The target is a bacterial HMA domain-containing protein.

Target sequence: MSQTVTLSIPNISCHHCTMTIARETKDLPGVLKVEGDVAAQTATFTLENPTALAGVKQTLVEIGYPAAN

Starting minibinder sequence: NNLAAADPADLEGFSEEELEYLEDLLQIMLEAVEKGASPEAVVEQVRYITGDLSKETLERIMEQVGRLALRLSKDKRRVMEIHREVMRFVNSL

Modelled complex:
Amino acid sequence: MSQTVTLSIPNISCHHCTMTIARETKDLPGVLKVEGDVAAQTATFTLENPTALAGVKQTLVEIGYPAAN
Amino acid sequence: NNLAAADPADLEGFSEEELEYLEDLLQIMLEAVEKGASPEAVVEQVRYITGDLSKETLERIMEQVGRLALRLSKDKRRVMEIHREVMRFVNSL
Repeated sequence: MSQTVTLSIPNISCHHCTMTIARETKDLPGVLKVEGDVAAQTATFTLENPTALAGVKQTLVEIGYPAAN
Repeated sequence: NNLAAADPADLEGFSEEELEYLEDLLQIMLEAVEKGASPEAVVEQVRYITGDLSKETLERIMEQVGRLALRLSKDKRRVMEIHREVMRFVNSL
């Protein structure tokens, strides 16, 4: 059963920000879907299982969009 | 729209796509200053957003981003600090 996690990402400020996040996280192991929201400054990940989250958060740090939660 | 503060002559010669980058990169700069984001995080954002742009195009865009951010932000030292680190990255290309 897939799991949906919404991460607060304060560095999201524009459309290119969410495009970059989606591009860099969509192919990570266990990631099924990525949806960014500029106004909310969030990215919502649909994951195969909860173990995928750590890789997502690590990639977010690497690309300049660390999650606050 | 932050580009409304620009002198129209300074925006001449940019394609529509380049203006979209300029607008977004300016927004990134202004938010980083307001929220106290590290210059390193901004550099990584620029790196991943602009990977398809030539060095020359990125230089032209970031020159205008710097000018506009200095005009729009009250924290001019912070703008200069972040812009310097971004330009260090750009020059290394």

All structures and effects on binding described here come from computational prediction, not from experiments.

The first candidate takes the starting design as its template and puts phenylalanine in place of Tyr21, in the binder's first helix. This is predicted to weaken binding greatly. Tyr21 rests against target His16, and without its hydroxyl the binder has no reliable placement. Since phenylalanine keeps the ring, that packing contact alone does not explain the loss.

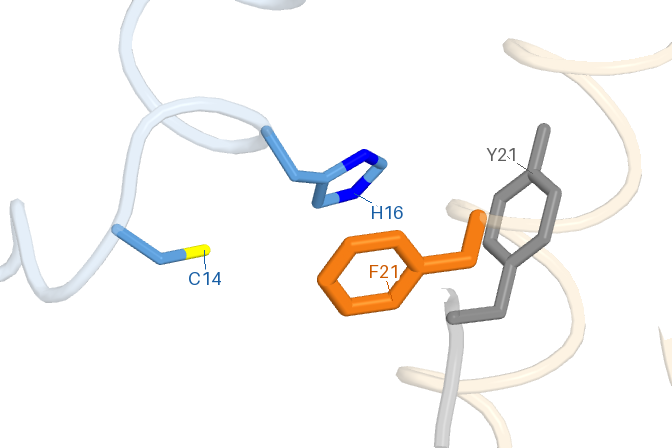
Phenylalanine (orange) in place of binder Tyr21 (gray), with target Cys14 and His16 in blue. In every panel, a dashed line is a polar contact in that particular model; some don't hold up in repeat predictions, and the text doesn't count them.

Leucine in place of Lys35, in the same helix, is predicted to weaken binding sharply. The lysine donates a hydrogen bond to target Gln41. A hydrocarbon side chain cannot do so, which may be why no dependable complex emerges.

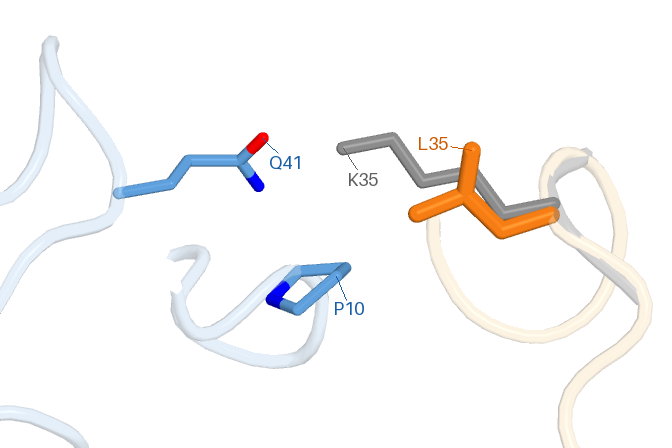
Leucine in place of binder Lys35, near target Pro10 and Gln41.

With leucine in place of Ile28, predicted binding is much weaker. Ile28 lies against target Cys14 and Cys17, whereas the candidate's position is uncertain. The two side chains are equal in size and similarly hydrophobic, so the fit probably depends on where they branch.

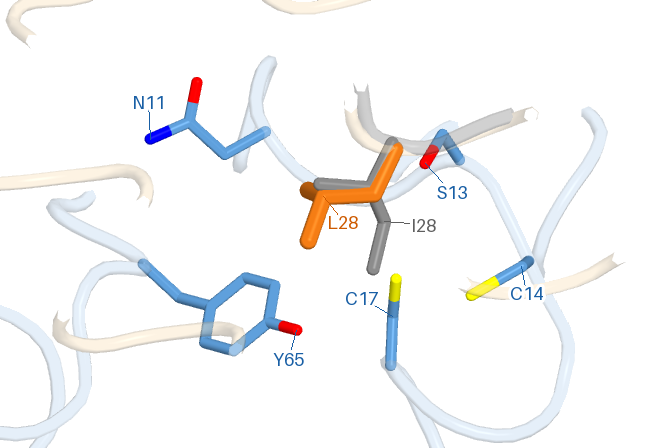
Leucine in place of binder Ile28, with target Cys14, Cys17 and Tyr65.

The next candidate combines valine in place of Tyr21, isoleucine in place of Glu31 and isoleucine in place of Gln45. Together they are predicted to weaken binding severely. In the template, Tyr21 touches target His16 and Glu31 touches target Ser13, while Gln45, in the second helix, meets target Tyr65 and hydrogen-bonds to the backbone of Gly64. Isoleucine's side chain cannot make that bond, but the new complex is too uncertain to interpret, and no single change can be blamed.

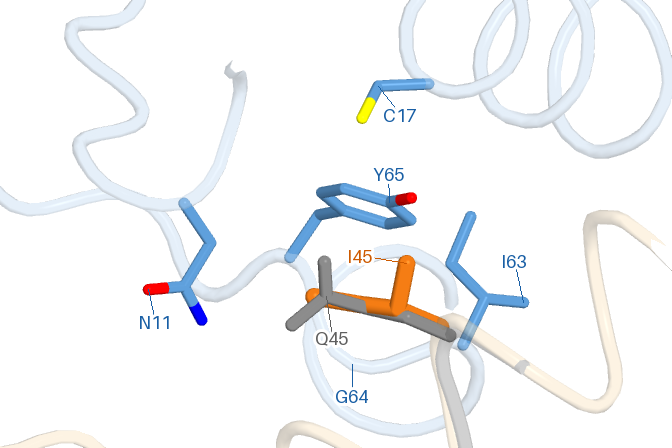
Isoleucine in place of binder Gln45, beside target Gly64 and Tyr65.

Tyrosine in place of Gln27 brings a large drop in predicted binding. The glutamine sits against target Ser13. A bulky, rigid ring may be hard to accommodate there, although there is no trustworthy structure to confirm this.

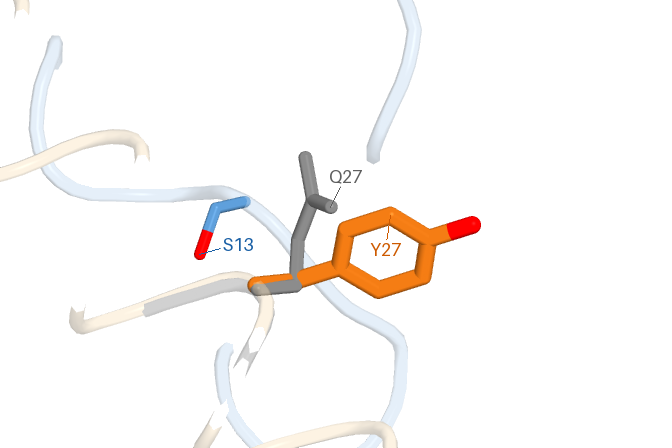
Tyrosine in place of binder Gln27, next to target Ser13.

Valine in place of Ile49, in the second helix, is predicted to weaken binding. Ile49 leans on target His16, and valine, one carbon shorter, may reach it less well. The candidate's placement is unresolved, and the starting design remains the template.

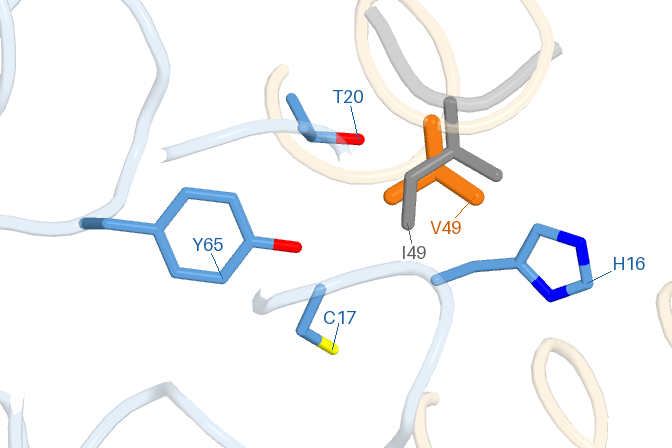
Valine in place of binder Ile49, with target His16, Cys17 and Thr20.

Histidine in place of Glu31 is predicted to strengthen binding greatly. Where glutamate only touches target Ser13, histidine keeps that contact, adds one with Asn11, and hydrogen-bonds to the target's Gln41 and Pro10 backbone. Its ring offers both a flat surface and nitrogens for hydrogen bonding, a combination that seems to suit this polar loop. This candidate becomes the template.

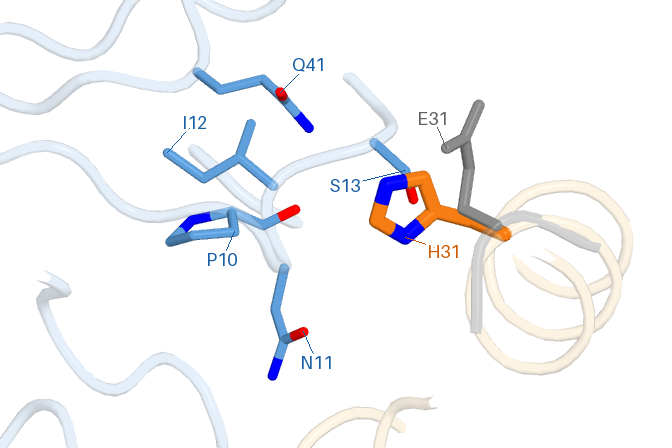
Histidine in place of binder Glu31, among target Pro10, Asn11, Ser13 and Gln41.

Glutamate in place of Asp24, isoleucine in place of Ala37 and histidine in place of Tyr48 are jointly predicted to weaken binding by a wide margin. Binder Asp24 nestles against target Cys14 and His16, hydrogen-bonding to both the backbone and side chain of the latter. Tyr48 lies on target Glu24 and Ile63, and Ala37, in a loop, only grazes target Asn11. A longer acid could misalign the hydrogen bonds and a smaller ring could cover less surface, but the candidate yields no reliable structure in which to check.

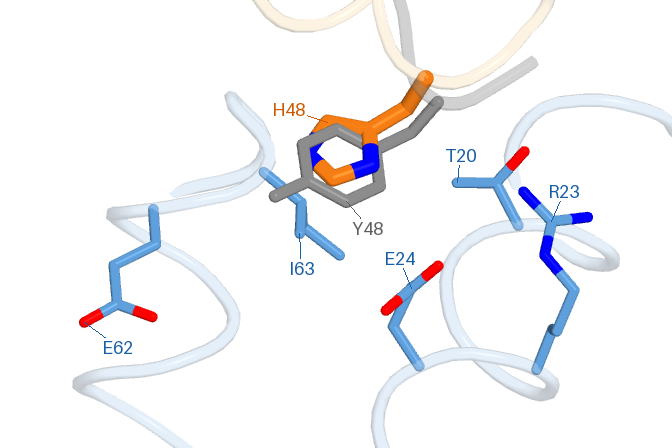
Histidine in place of binder Tyr48, facing target Arg23, Glu24 and Ile63.

Placing arginine in place of Glu44, in the second helix, is predicted to strengthen binding. The glutamate contacts target Ile63. Arginine spreads along target Glu62, Ile63 and Gly64, forming a salt bridge with Glu62 and a hydrogen bond to its backbone, and binder Tyr48 now touches Glu62 too. Offering a positive charge to this acidic residue is the likely benefit. Arg44 joins His31 in the template.

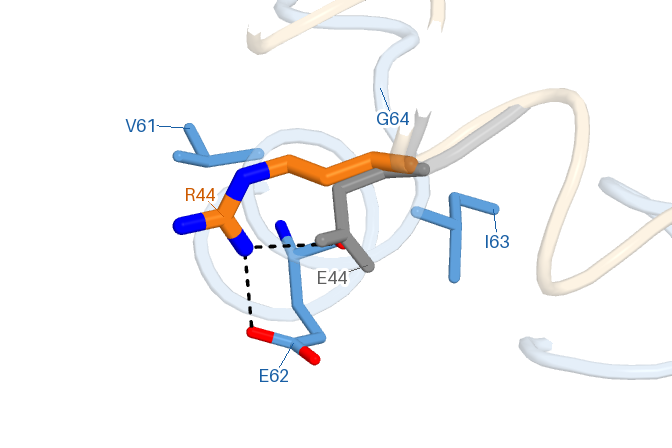
Arginine in place of binder Glu44, alongside target Glu62, Ile63 and Gly64.

A candidate with asparagine in place of Glu20, leucine in place of Gln45 and glutamine in place of Tyr48 is predicted to bind far more weakly. Binder Glu20 hardly reaches target His16. The other changes remove the side-chain hydrogen bond to target Gly64 and the ring that covers target Glu24, Glu62 and Ile63. They are the likelier causes, though neither is isolated and the binder's position is in doubt.

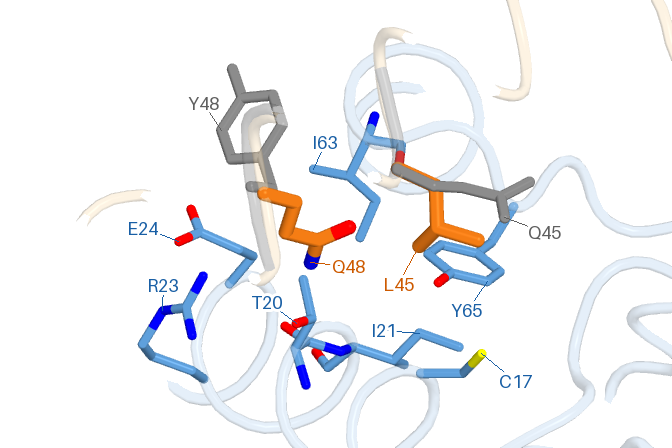
Glutamine in place of binder Tyr48 and leucine in place of Gln45, with target Glu24, Ile63 and Tyr65.

Next come lysine in place of Gln27, threonine in place of Ala41 and arginine in place of Gly51, a set predicted to strengthen binding. Position 27 shifts its contact from target Ser13 to Cys14, and Thr41 settles against target Gly64, which alanine only skims. In a binder loop, where glycine has no steady partner, Arg51 forms a salt bridge with target Glu24, although it also lies against the like-charged target Arg23. Binder Arg44 loses its packing on Ile63. The gains apparently outweigh the costs, and all three changes enter the template with their separate shares unknown.

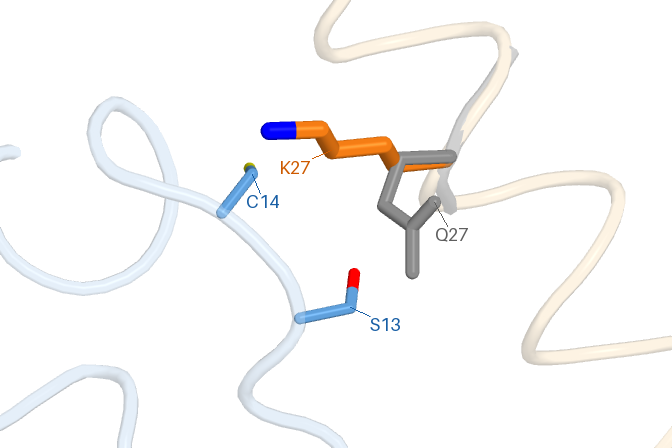
Lysine in place of binder Gln27, near target Ser13 and Cys14.

Leucine in place of Lys27 leaves predicted binding essentially unchanged. Both residues rest on target Cys14, suggesting that this contact uses lysine's hydrocarbon stretch more than its charge. The template keeps Lys27.

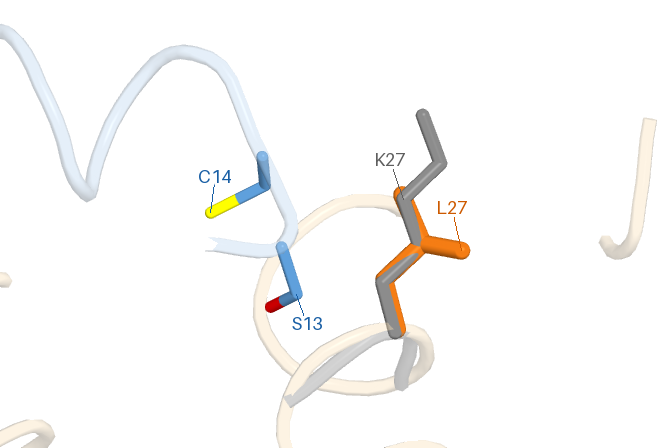
Leucine in place of binder Lys27, beside target Ser13 and Cys14.

When leucine in place of Lys27 is joined by leucine in place of His31 and phenylalanine in place of Arg44, predicted binding weakens steeply. Leu31 still touches target Asn11 and Ser13 but loses the hydrogen bond to Pro10. Phe44 gives up the salt bridge and hydrogen bond to target Glu62 and only brushes that region, while Leu27 makes faint contact with target Ser13 and Cys14. Because Leu27 alone is tolerated, the lost polar interactions are the more plausible cause.

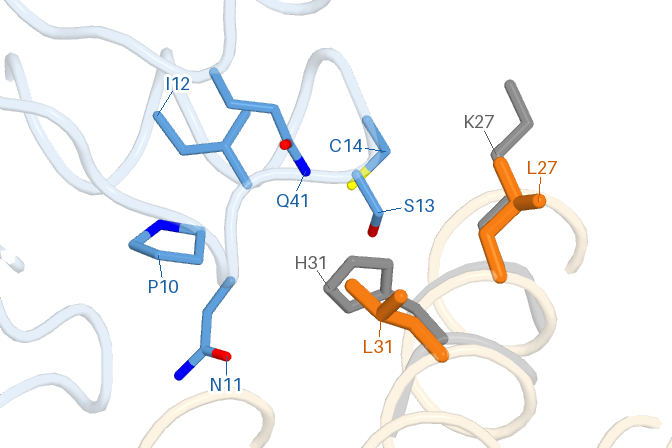
Leucines in place of binder His31 and Lys27, with target Pro10, Asn11, Ser13 and Cys14.

Leucine in place of Tyr48 is predicted to weaken binding greatly. Leucine retains the contact with target Ile63 and the hydrogen bond from its own backbone to target Arg23, and it picks up Thr20. However, it loses tyrosine's packing on target Glu24 and Glu62 and the hydrogen bond to Glu62. Binder Arg44 also lets go of target Glu62 and Gly64, so the tyrosine may help hold its neighbor in position.

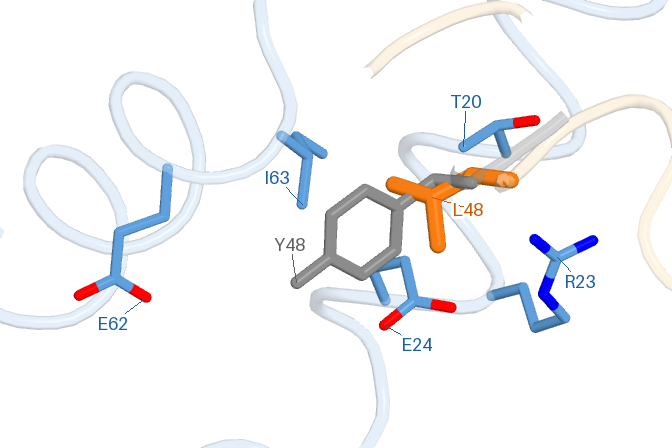
Leucine in place of binder Tyr48, among target Thr20, Arg23, Glu24, Glu62 and Ile63.

With glutamine in place of Asp24, asparagine in place of Thr41 and aspartate in place of Arg51, binding is expected to be much weaker. Gln24 stays against target Cys14 and His16 but lacks aspartate's hydrogen bonds, and Asn41 scarcely meets target Gly64. Asp51 has no lasting contact, perhaps because target Glu24 now repels it. Binder Arg44 also loses its bonds to target Glu62, and Tyr48 its packing there, so the damage is spread across the interface.

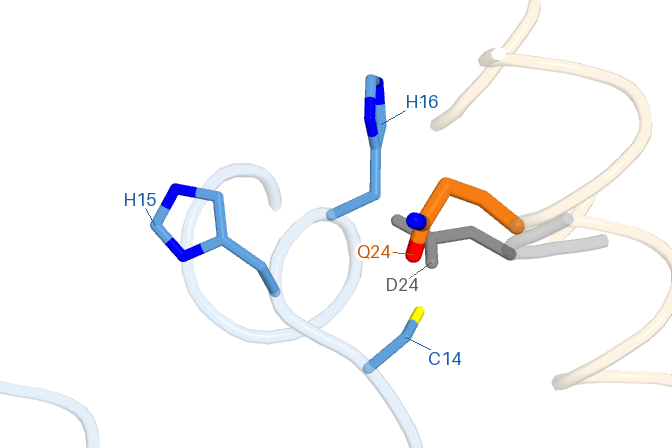
Glutamine in place of binder Asp24, by target Cys14, His15 and His16.

Valine in place of Glu20, phenylalanine in place of Ile28 and lysine in place of Tyr48 are together predicted to weaken binding drastically. No well-defined complex results. Phenylalanine may crowd target Cys14 and Cys17, and lysine, though complementary in charge to target Glu24 and Glu62, lacks the broad ring that lies against them.

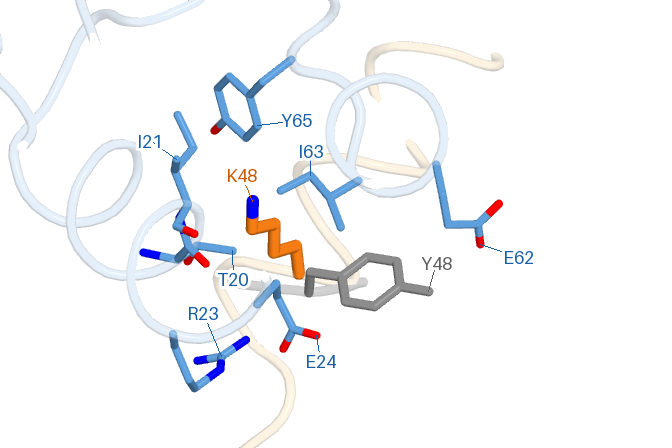
Lysine in place of binder Tyr48, with target Arg23, Glu24, Glu62 and Ile63.

For tyrosine in place of Asp24, histidine in place of Tyr48 and alanine in place of Arg51, the prediction is far weaker binding. These changes remove the compact acid that bonds to target His16, shrink the ring on target Ile63 and eliminate the salt bridge to target Glu24. Any of them could contribute, and the binder cannot be placed with confidence.

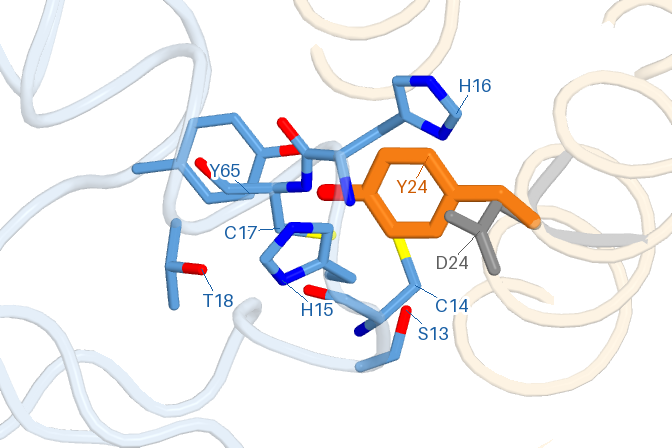
Tyrosine in place of binder Asp24, near target Cys14, His15, His16 and Cys17.

The best design overall is therefore the template carrying Lys27, His31, Thr41, Arg44 and Arg51, which is predicted to bind far more strongly than the start.

Final sequence: NNLAAADPADLEGFSEEELEYLEDLLKIMLHAVEKGASPETVVRQVRYITRDLSKETLERIMEQVGRLALRLSKDKRRVMEIHREVMRFVNSL

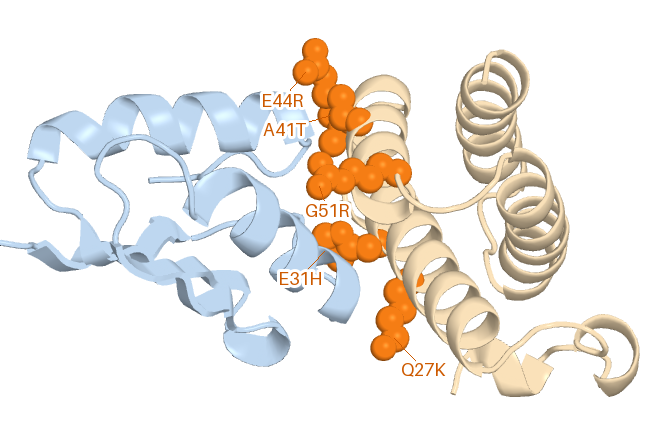
The final complex, with the target pale blue, the binder pale orange and side chains that differ from the start as orange spheres.

Against this target, the predictions favor close packing combined with well-placed polar groups. On the binder's first helix, that means a short acid at 24 to hydrogen-bond to target His16, tyrosine at 21 beside the same residue, isoleucine at 28 against the two cysteines, and histidine at 31 to reach the target's Pro10 backbone. Position 27 accepts lysine or leucine. On the second helix, they favor glutamine at 45 for the target's Gly64 backbone, isoleucine at 49 against target His16, and arginine at 44 with tyrosine at 48 around target Glu62. Threonine at 41 and arginine at 51 are supported only as part of a group, and positions 24 and 45 are likewise never varied alone.

The predictions argue against trading hydrogen-bonding side chains for purely hydrophobic ones, including at binder Lys35, and against tyrosine at 27. Even conservative changes at 21, 28 and 49 weaken predicted binding, so side-chain shape deserves as much care as chemical class.